A tyrosine on a loop is the landmark of this site on large ribosomal subunit protein uL13 from the Patescibacteria group, and the starting 79-residue minibinder gathers side chains around its ring.

Target: MANSMKNVTIDATGRTLGRIASEAAYILMGKNEPDYQPNIAGKTIVTITNASKIKVTEKKLTQKMYERYSGYPGGLKFLSLKEVVARKGFSEALRLAVYGMLPANKLRPLRMKRLKISE

Starting binder: QPKIYGQDGLGFIAMDEDDDELKLYVRVPENDEERAEMYRIFRERKSDDYTDEEIDEMFEEEERMMYEIDDIYEEVKNQ

Predicted complex (target, then binder):
Amino acid sequence: MANSMKNVTIDATGRTLGRIASEAAYILMGKNEPDYQPNIAGKTIVTITNASKIKVTEKKLTQKMYERYSGYPGGLKFLSLKEVVARKGFSEALRLAVYGMLPANKLRPLRMKRLKISE
Amino acid sequence: QPKIYGQDGLGFIAMDEDDDELKLYVRVPENDEERAEMYRIFRERKSDDYTDEEIDEMFEEEERMMYEIDDIYEEVKNQ
């Protein structure tokens, strides 16, 4: 049975970067569909619009950085996505956030190809 | 309670419930011995589900992204 391409648009206006990225990742994986299968890349194109209108908070970052031991050697470096926005812009920050929220498997590059971001 | 993504890869993202502190974590090897150990662990965790060739491709993709993020890190910290 042939599936048609689906298009989902996420308006980023007034929303936080993390919640937009997690919604996009969820849709790219196909979890919003009843026929979801984890081994299928999916066919939904996710377009994020108004990326430059993302809600940016000035809340103090006083909580201890949450770090989980994963069993790999070597130290961890970290970047806040606010820092990425300042240096590389909203679109790249969203792309990296979505990338990091997708499972680390062979489907991730294919899923990322269906992500479109406009500012 | 923070959500953590990407624990099956070399890097991960942590997000608290308020989205106040969303951070990318990146891990790059400092030397060949460290890289080999990272690869050994990655392969061990993936071996039941993927072929050797698929694991190699996935590790290379993870490594490429970790260096891309590390480049951003260096730009931010060396301004």

That tyrosine is target Y72, and the binder's first helix rests against it. The binder's third strand pairs with a target strand, while its second helix runs past several basic target residues. All structures and binding changes here are computed, and none is measured. Swaps always refer to the binder, and each trial is built on and compared with the best design so far, the incumbent.

Trial 1 makes D16->T and V26->D, and predicted affinity falls sharply, with no reliable pose to inspect. Binder D16 has no lasting target contact, whereas V26 lies against target K77 and hydrogen-bonds to it, backbone to backbone. Aspartate is a poor strand former, so disturbed strand pairing is a plausible cause, though neither swap is tested alone.

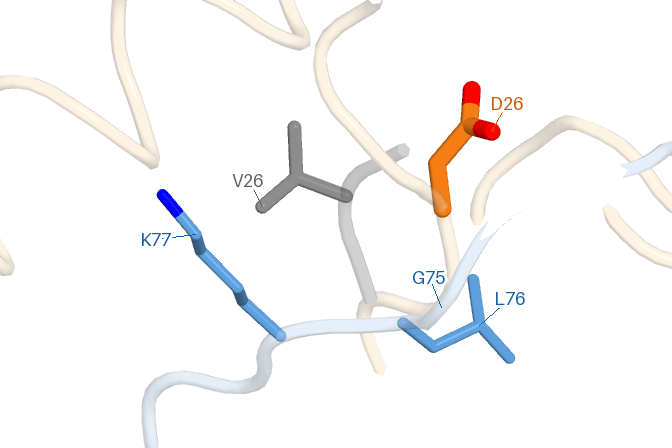
V26->D laid onto the earlier pose by target G75, L76 and K77, with the old side chain gray, the new one orange and target residues blue. These views use one predicted model apiece and draw its polar contacts as dashes; some don't hold up in repeat predictions, and the text doesn't count them.

With E34->Q and M38->H in trial 2, predicted affinity is essentially unchanged, and the incumbent stays. In the first helix, Q34 sits closer against target P73, while H38 keeps methionine's contacts with target Y72 and P73 and adds a hydrogen bond to the P73 backbone. Binder R27 loses its bond to target S70, which may offset the gains.

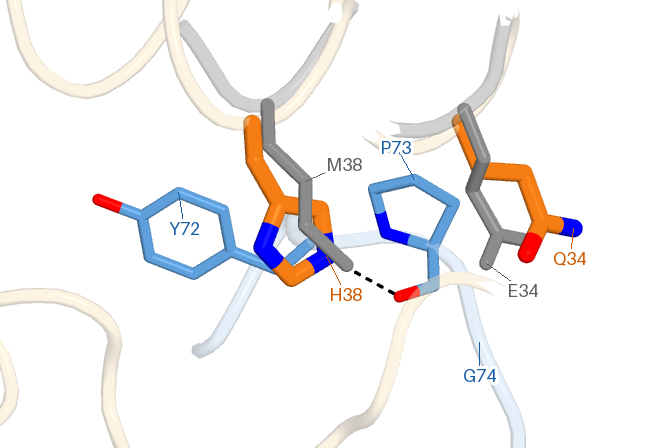
M38->H and E34->Q beside target Y72, P73 and G74.

Trial 3, M38->D with E54->R, is predicted to weaken binding. D38 hydrogen-bonds to target Y72 but no longer covers that ring or P73, as methionine and histidine do. In the second helix, R54 gives up glutamate's salt bridge to target K106 and brings a like charge near it. Either loss could account for the result.

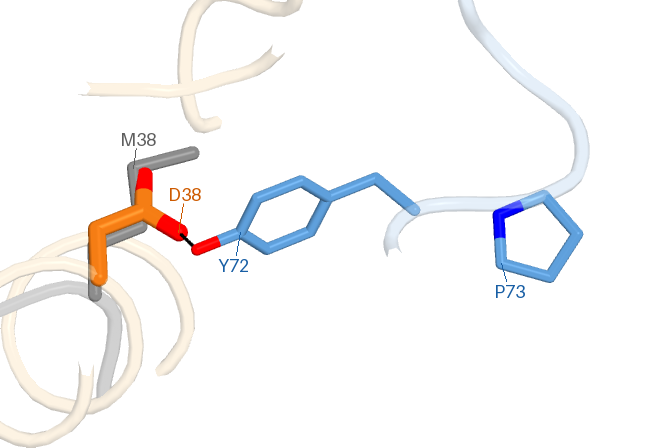
M38->D beside target Y72 and P73.

D18->E and E75->V, in trial 4, leave predicted affinity about level and are not kept. Binder loop residue 18 loses only glancing contacts with target R19 and K59. At the end of the second helix, V75 trades salt bridges with target R87 and K88 for nonpolar contact with R87, suggesting that those bridges are replaceable.

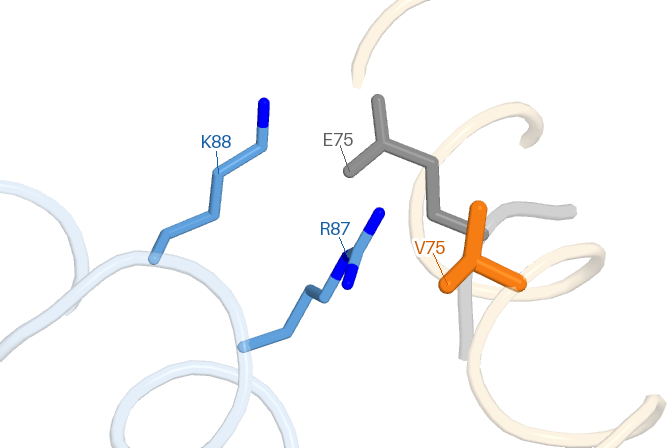
E75->V beside target R87 and K88.

Trial 5 combines D8->Y with F12->V, and predicted affinity decreases. Binder D8, in a loop, hydrogen-bonds to the backbone of target A104, whereas the tyrosine only grazes A104 and Y72. On the second strand, valine fails to reach target L76 as phenylalanine does. Both positions lose contact, so the cost cannot be assigned to one.

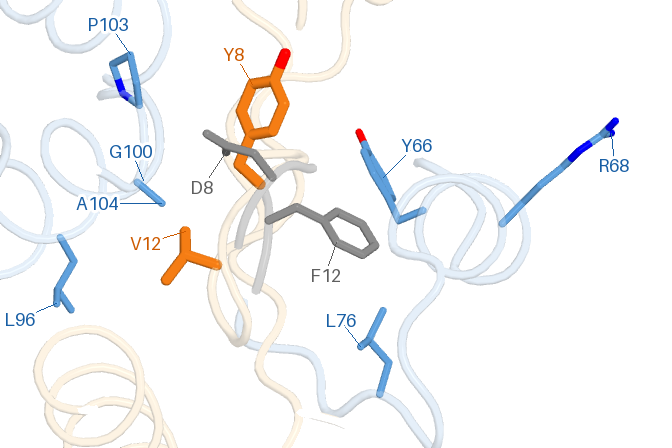
D8->Y and F12->V with target Y66, R68, L76, L96, G100, P103 and A104.

In trial 6, I13->T and E37->W are predicted to destabilize the complex severely, and the modelled pose is uncertain. Binder I13, on the second strand, normally covers target A97, G100 and M101, a nonpolar patch that probably suits a smaller, polar threonine poorly. Tryptophan could also crowd target P73, which E37 touches from the first helix.

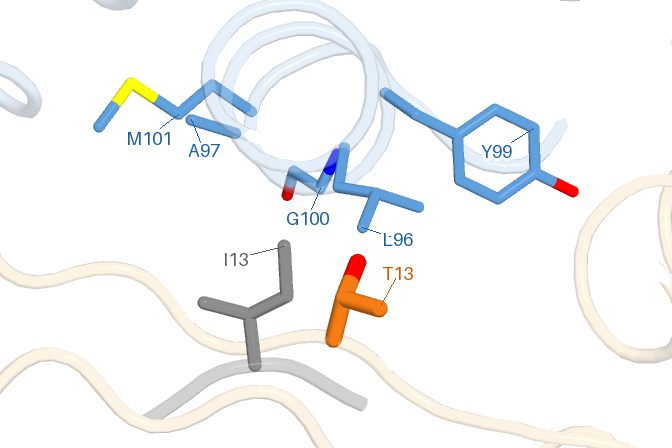
I13->T near target L96, A97, Y99, G100 and M101.

Trial 7 brings E37->D and Y73->T, and predicted affinity is lower. Binder Y73, in the second helix, lies across target K77, F78 and L79, which threonine hardly reaches. D37 likewise falls short of target P73, and binder K77 loses its salt bridge to target E83. The shorter side chains seem to leave both helices less well seated.

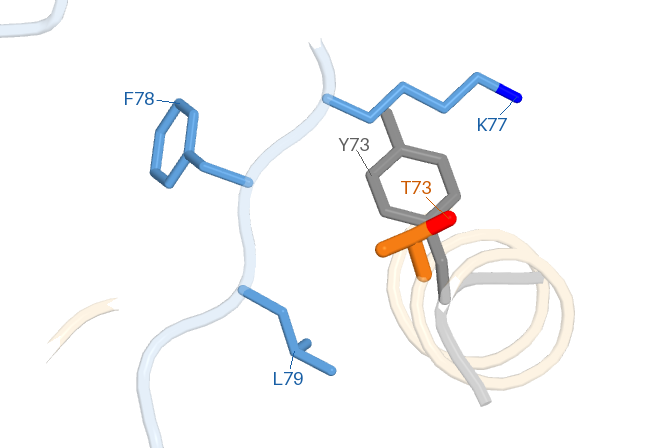
Y73->T beside target K77, F78 and L79.

For D18->E with E54->Y, trial 8, predicted affinity drops steeply and no dependable pose emerges. Because D18->E is tolerated in trial 4, suspicion falls on the tyrosine, which cannot replace binder E54's salt bridge to target K106.

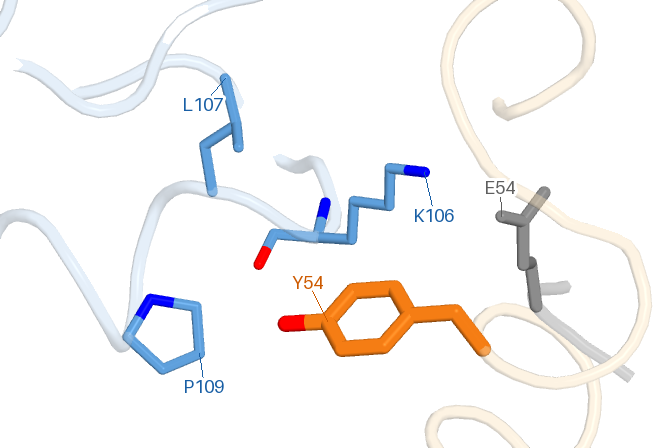
E54->Y laid onto the earlier pose near target K106, L107 and P109.

Trial 9 introduces I41->Y and R45->Y in the first helix and is predicted to weaken binding. Both original residues lean on target Y72, and R45 also hydrogen-bonds to the backbone of target S70. Y41 makes no lasting contact and Y45 merely brushes target Y69. Extra rings evidently do not guarantee stacking on a target tyrosine.

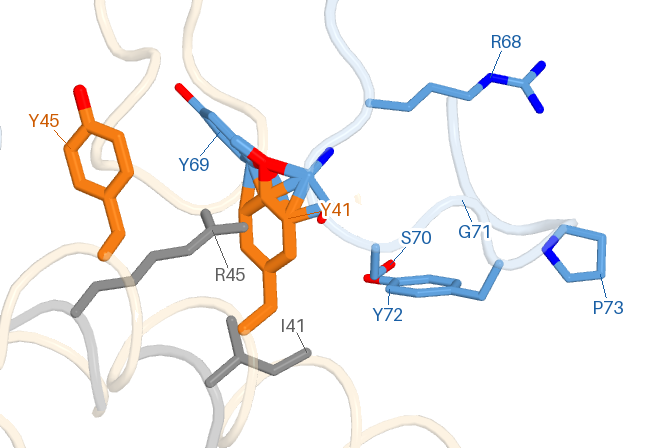
I41->Y and R45->Y along the target stretch from R68 to P73.

Trial 10 makes two loop swaps, G11->I and D19->G, and predicted affinity rises. Neither original residue holds a steady contact. I11 only skims target Y99, but the backbone of G19 hydrogen-bonds to target T16 and G18, and the backbone of binder D18 now bonds to target R19. Binder D8 also shifts from target A104 to Y72. Glycine's flexibility may let its loop settle closer, although I11 could contribute. This design becomes the incumbent.

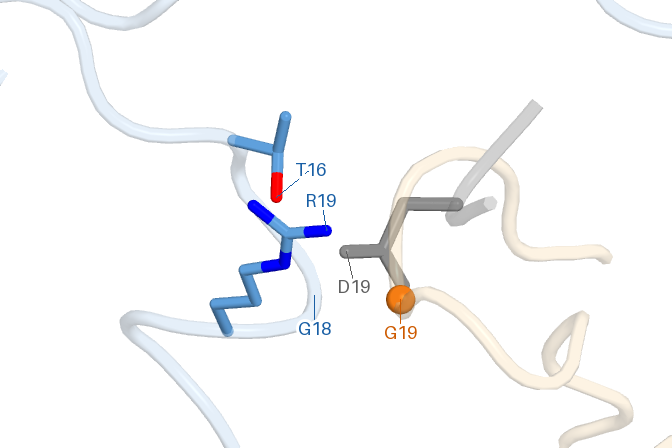
D19->G beside target T16, G18 and R19.

L24->F and E62->V follow in trial 11, and predicted affinity is far lower, with no trustworthy pose. Binder L24 pairs with the backbone of target L79 and sets its side chain against target L96, where phenylalanine may be too bulky. Valine in the second helix also forfeits E62's salt bridge to target R108.

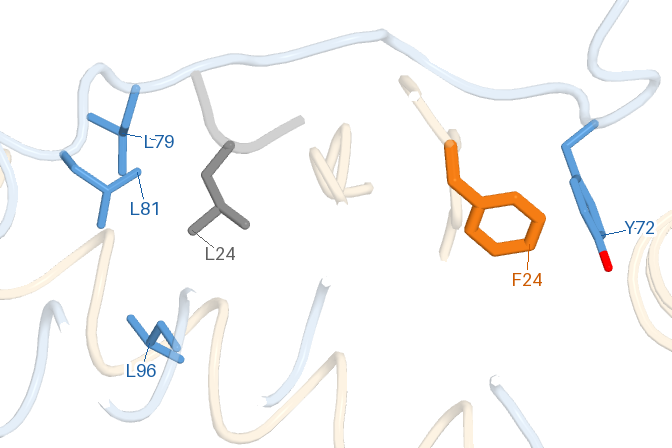
L24->F laid onto the earlier pose among target Y72, L79, L81 and L96.

Trial 12, I13->L with F42->Y, is predicted to strengthen binding greatly. L13 stays on target G100 and M101 but leaves A97, and Y42 meets target Y72 as phenylalanine does. Farther off, binder D20 gains a hydrogen bond to target T57 and the D18 backbone gains one to target T16, while binder F12 leaves target L76. The contacts at the swapped positions do not explain so large a gain, though a subtle reseating of the binder might. Both swaps join G11->I and D19->G in the new incumbent.

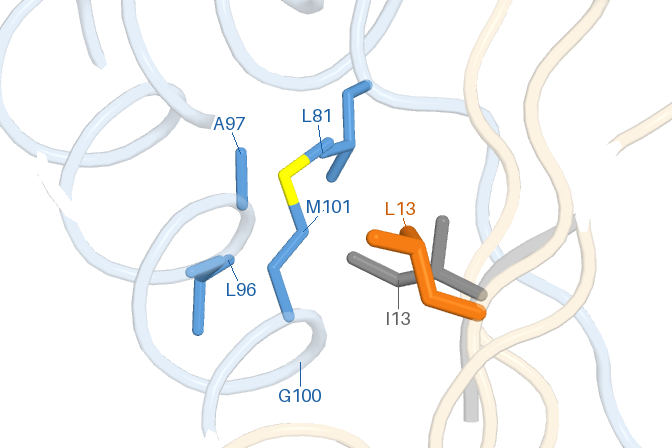
I13->L among target L81, L96, A97, G100 and M101.

Predicted affinity decreases in trial 13, which puts E61->H and V76->I into the second helix. H61 still touches target Y99 and P109 but lacks glutamate's hydrogen bond to Y99. I76 keeps target E83 and R87 yet loses L79, despite being larger. The newly gained bonds from binder D18 and D20 also disappear, so the cost may be spread across the interface.

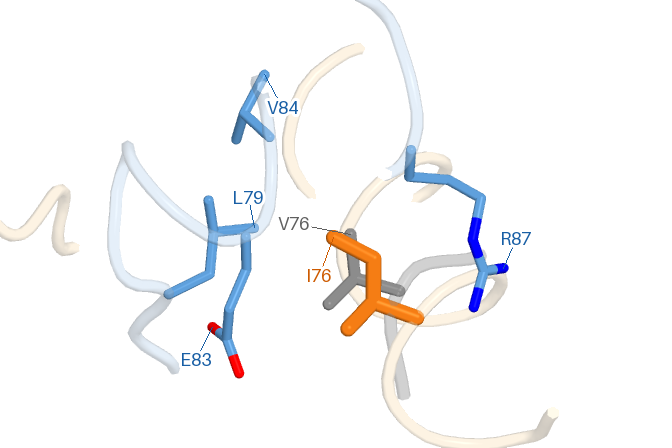
V76->I beside target L79, E83, V84 and R87.

Trial 14 pairs E54->Y with E61->Q and is predicted to weaken binding drastically, leaving the pose in doubt. Tyrosine again removes the salt bridge to target K106, and glutamine takes away the charge beside target Y99. E54->Y is shared with the similar result in trial 8, so this says little about Q61.

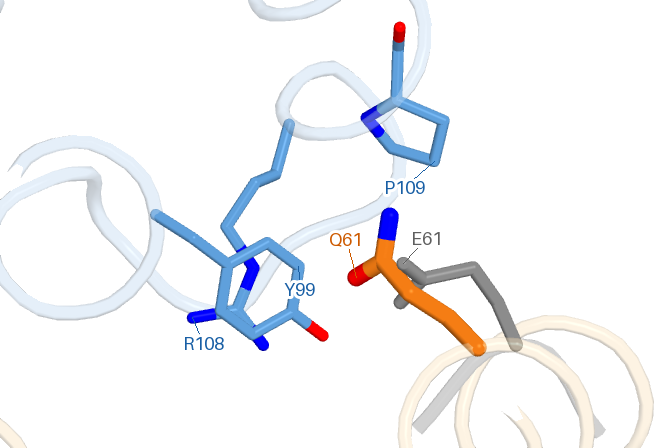
E61->Q laid onto the earlier pose near target Y99, R108 and P109.

With Y42->T and E54->N in trial 15, predicted affinity falls a long way, and the binder cannot be placed reliably. Threonine removes a ring from beside target Y72, and asparagine cannot form a salt bridge with target K106. Every replacement of binder E54 accompanies a predicted loss, which suggests that glutamate matters. Charge alone is an incomplete explanation, since the variant with arginine suffers least.

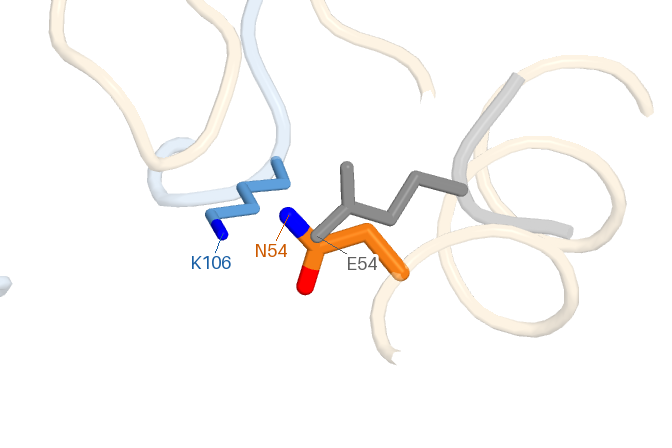
E54->N laid onto the earlier pose beside target K106.

Trial 16, M15->L and M65->L, is predicted to destabilize the complex markedly. L65 retains the second helix's contact with target Y99. On the second strand, however, L15 loses target M101 and scarcely reaches G18, and the nearby binder loop loses backbone bonds to target T16 and G18. Methionine's longer, unbranched side chain may help hold that loop in place, though the swaps are not separated.

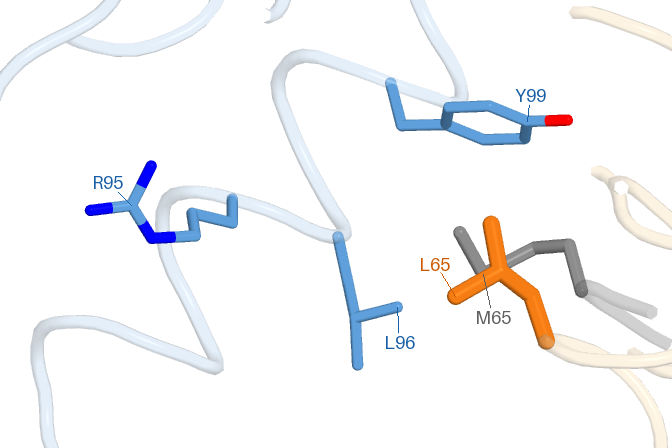
M65->L near target R95, L96 and Y99.

The best design overall is the one from trial 12, carrying G11->I, I13->L, D19->G and F42->Y. Its modelled interface is confident, and its predicted affinity is far higher than that of the start.

Final binder: QPKIYGQDGLIFLAMDEDGDELKLYVRVPENDEERAEMYRIYRERKSDDYTDEEIDEMFEEEERMMYEIDDIYEEVKNQ

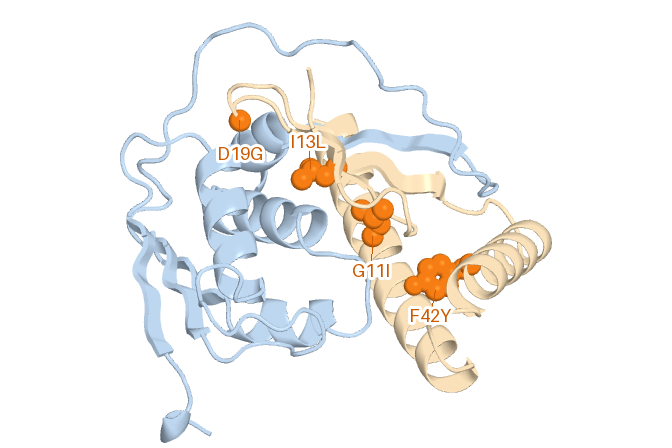
The final complex, with the target pale blue, the binder pale orange and side chains that differ from the start as orange spheres.

Since every trial changes two residues, the preferences at single positions are inferences. The predictions favor a binder strand paired with target G75 to L81, with leucine at binder 24 and valine at 26. They favor nonpolar side chains against target G100 and M101, best represented by binder L13 and M15, and a glycine at binder 19, whose loop offers backbone bonds to target T16, G18 and R19. Around target Y72 and P73, they favor methionine or histidine at binder 38, an aromatic at 42, and the original I41 and R45. Along the second helix, they favor Y73 over the target strand and glutamates at 54, 61 and 62, facing target K106, Y99 and R108.

The predictions argue against short polar residues at those nonpolar contacts, added bulk at binder 24, 41 or 45, and above all replacing binder E54. They are more forgiving at binder 18, 34 and 75.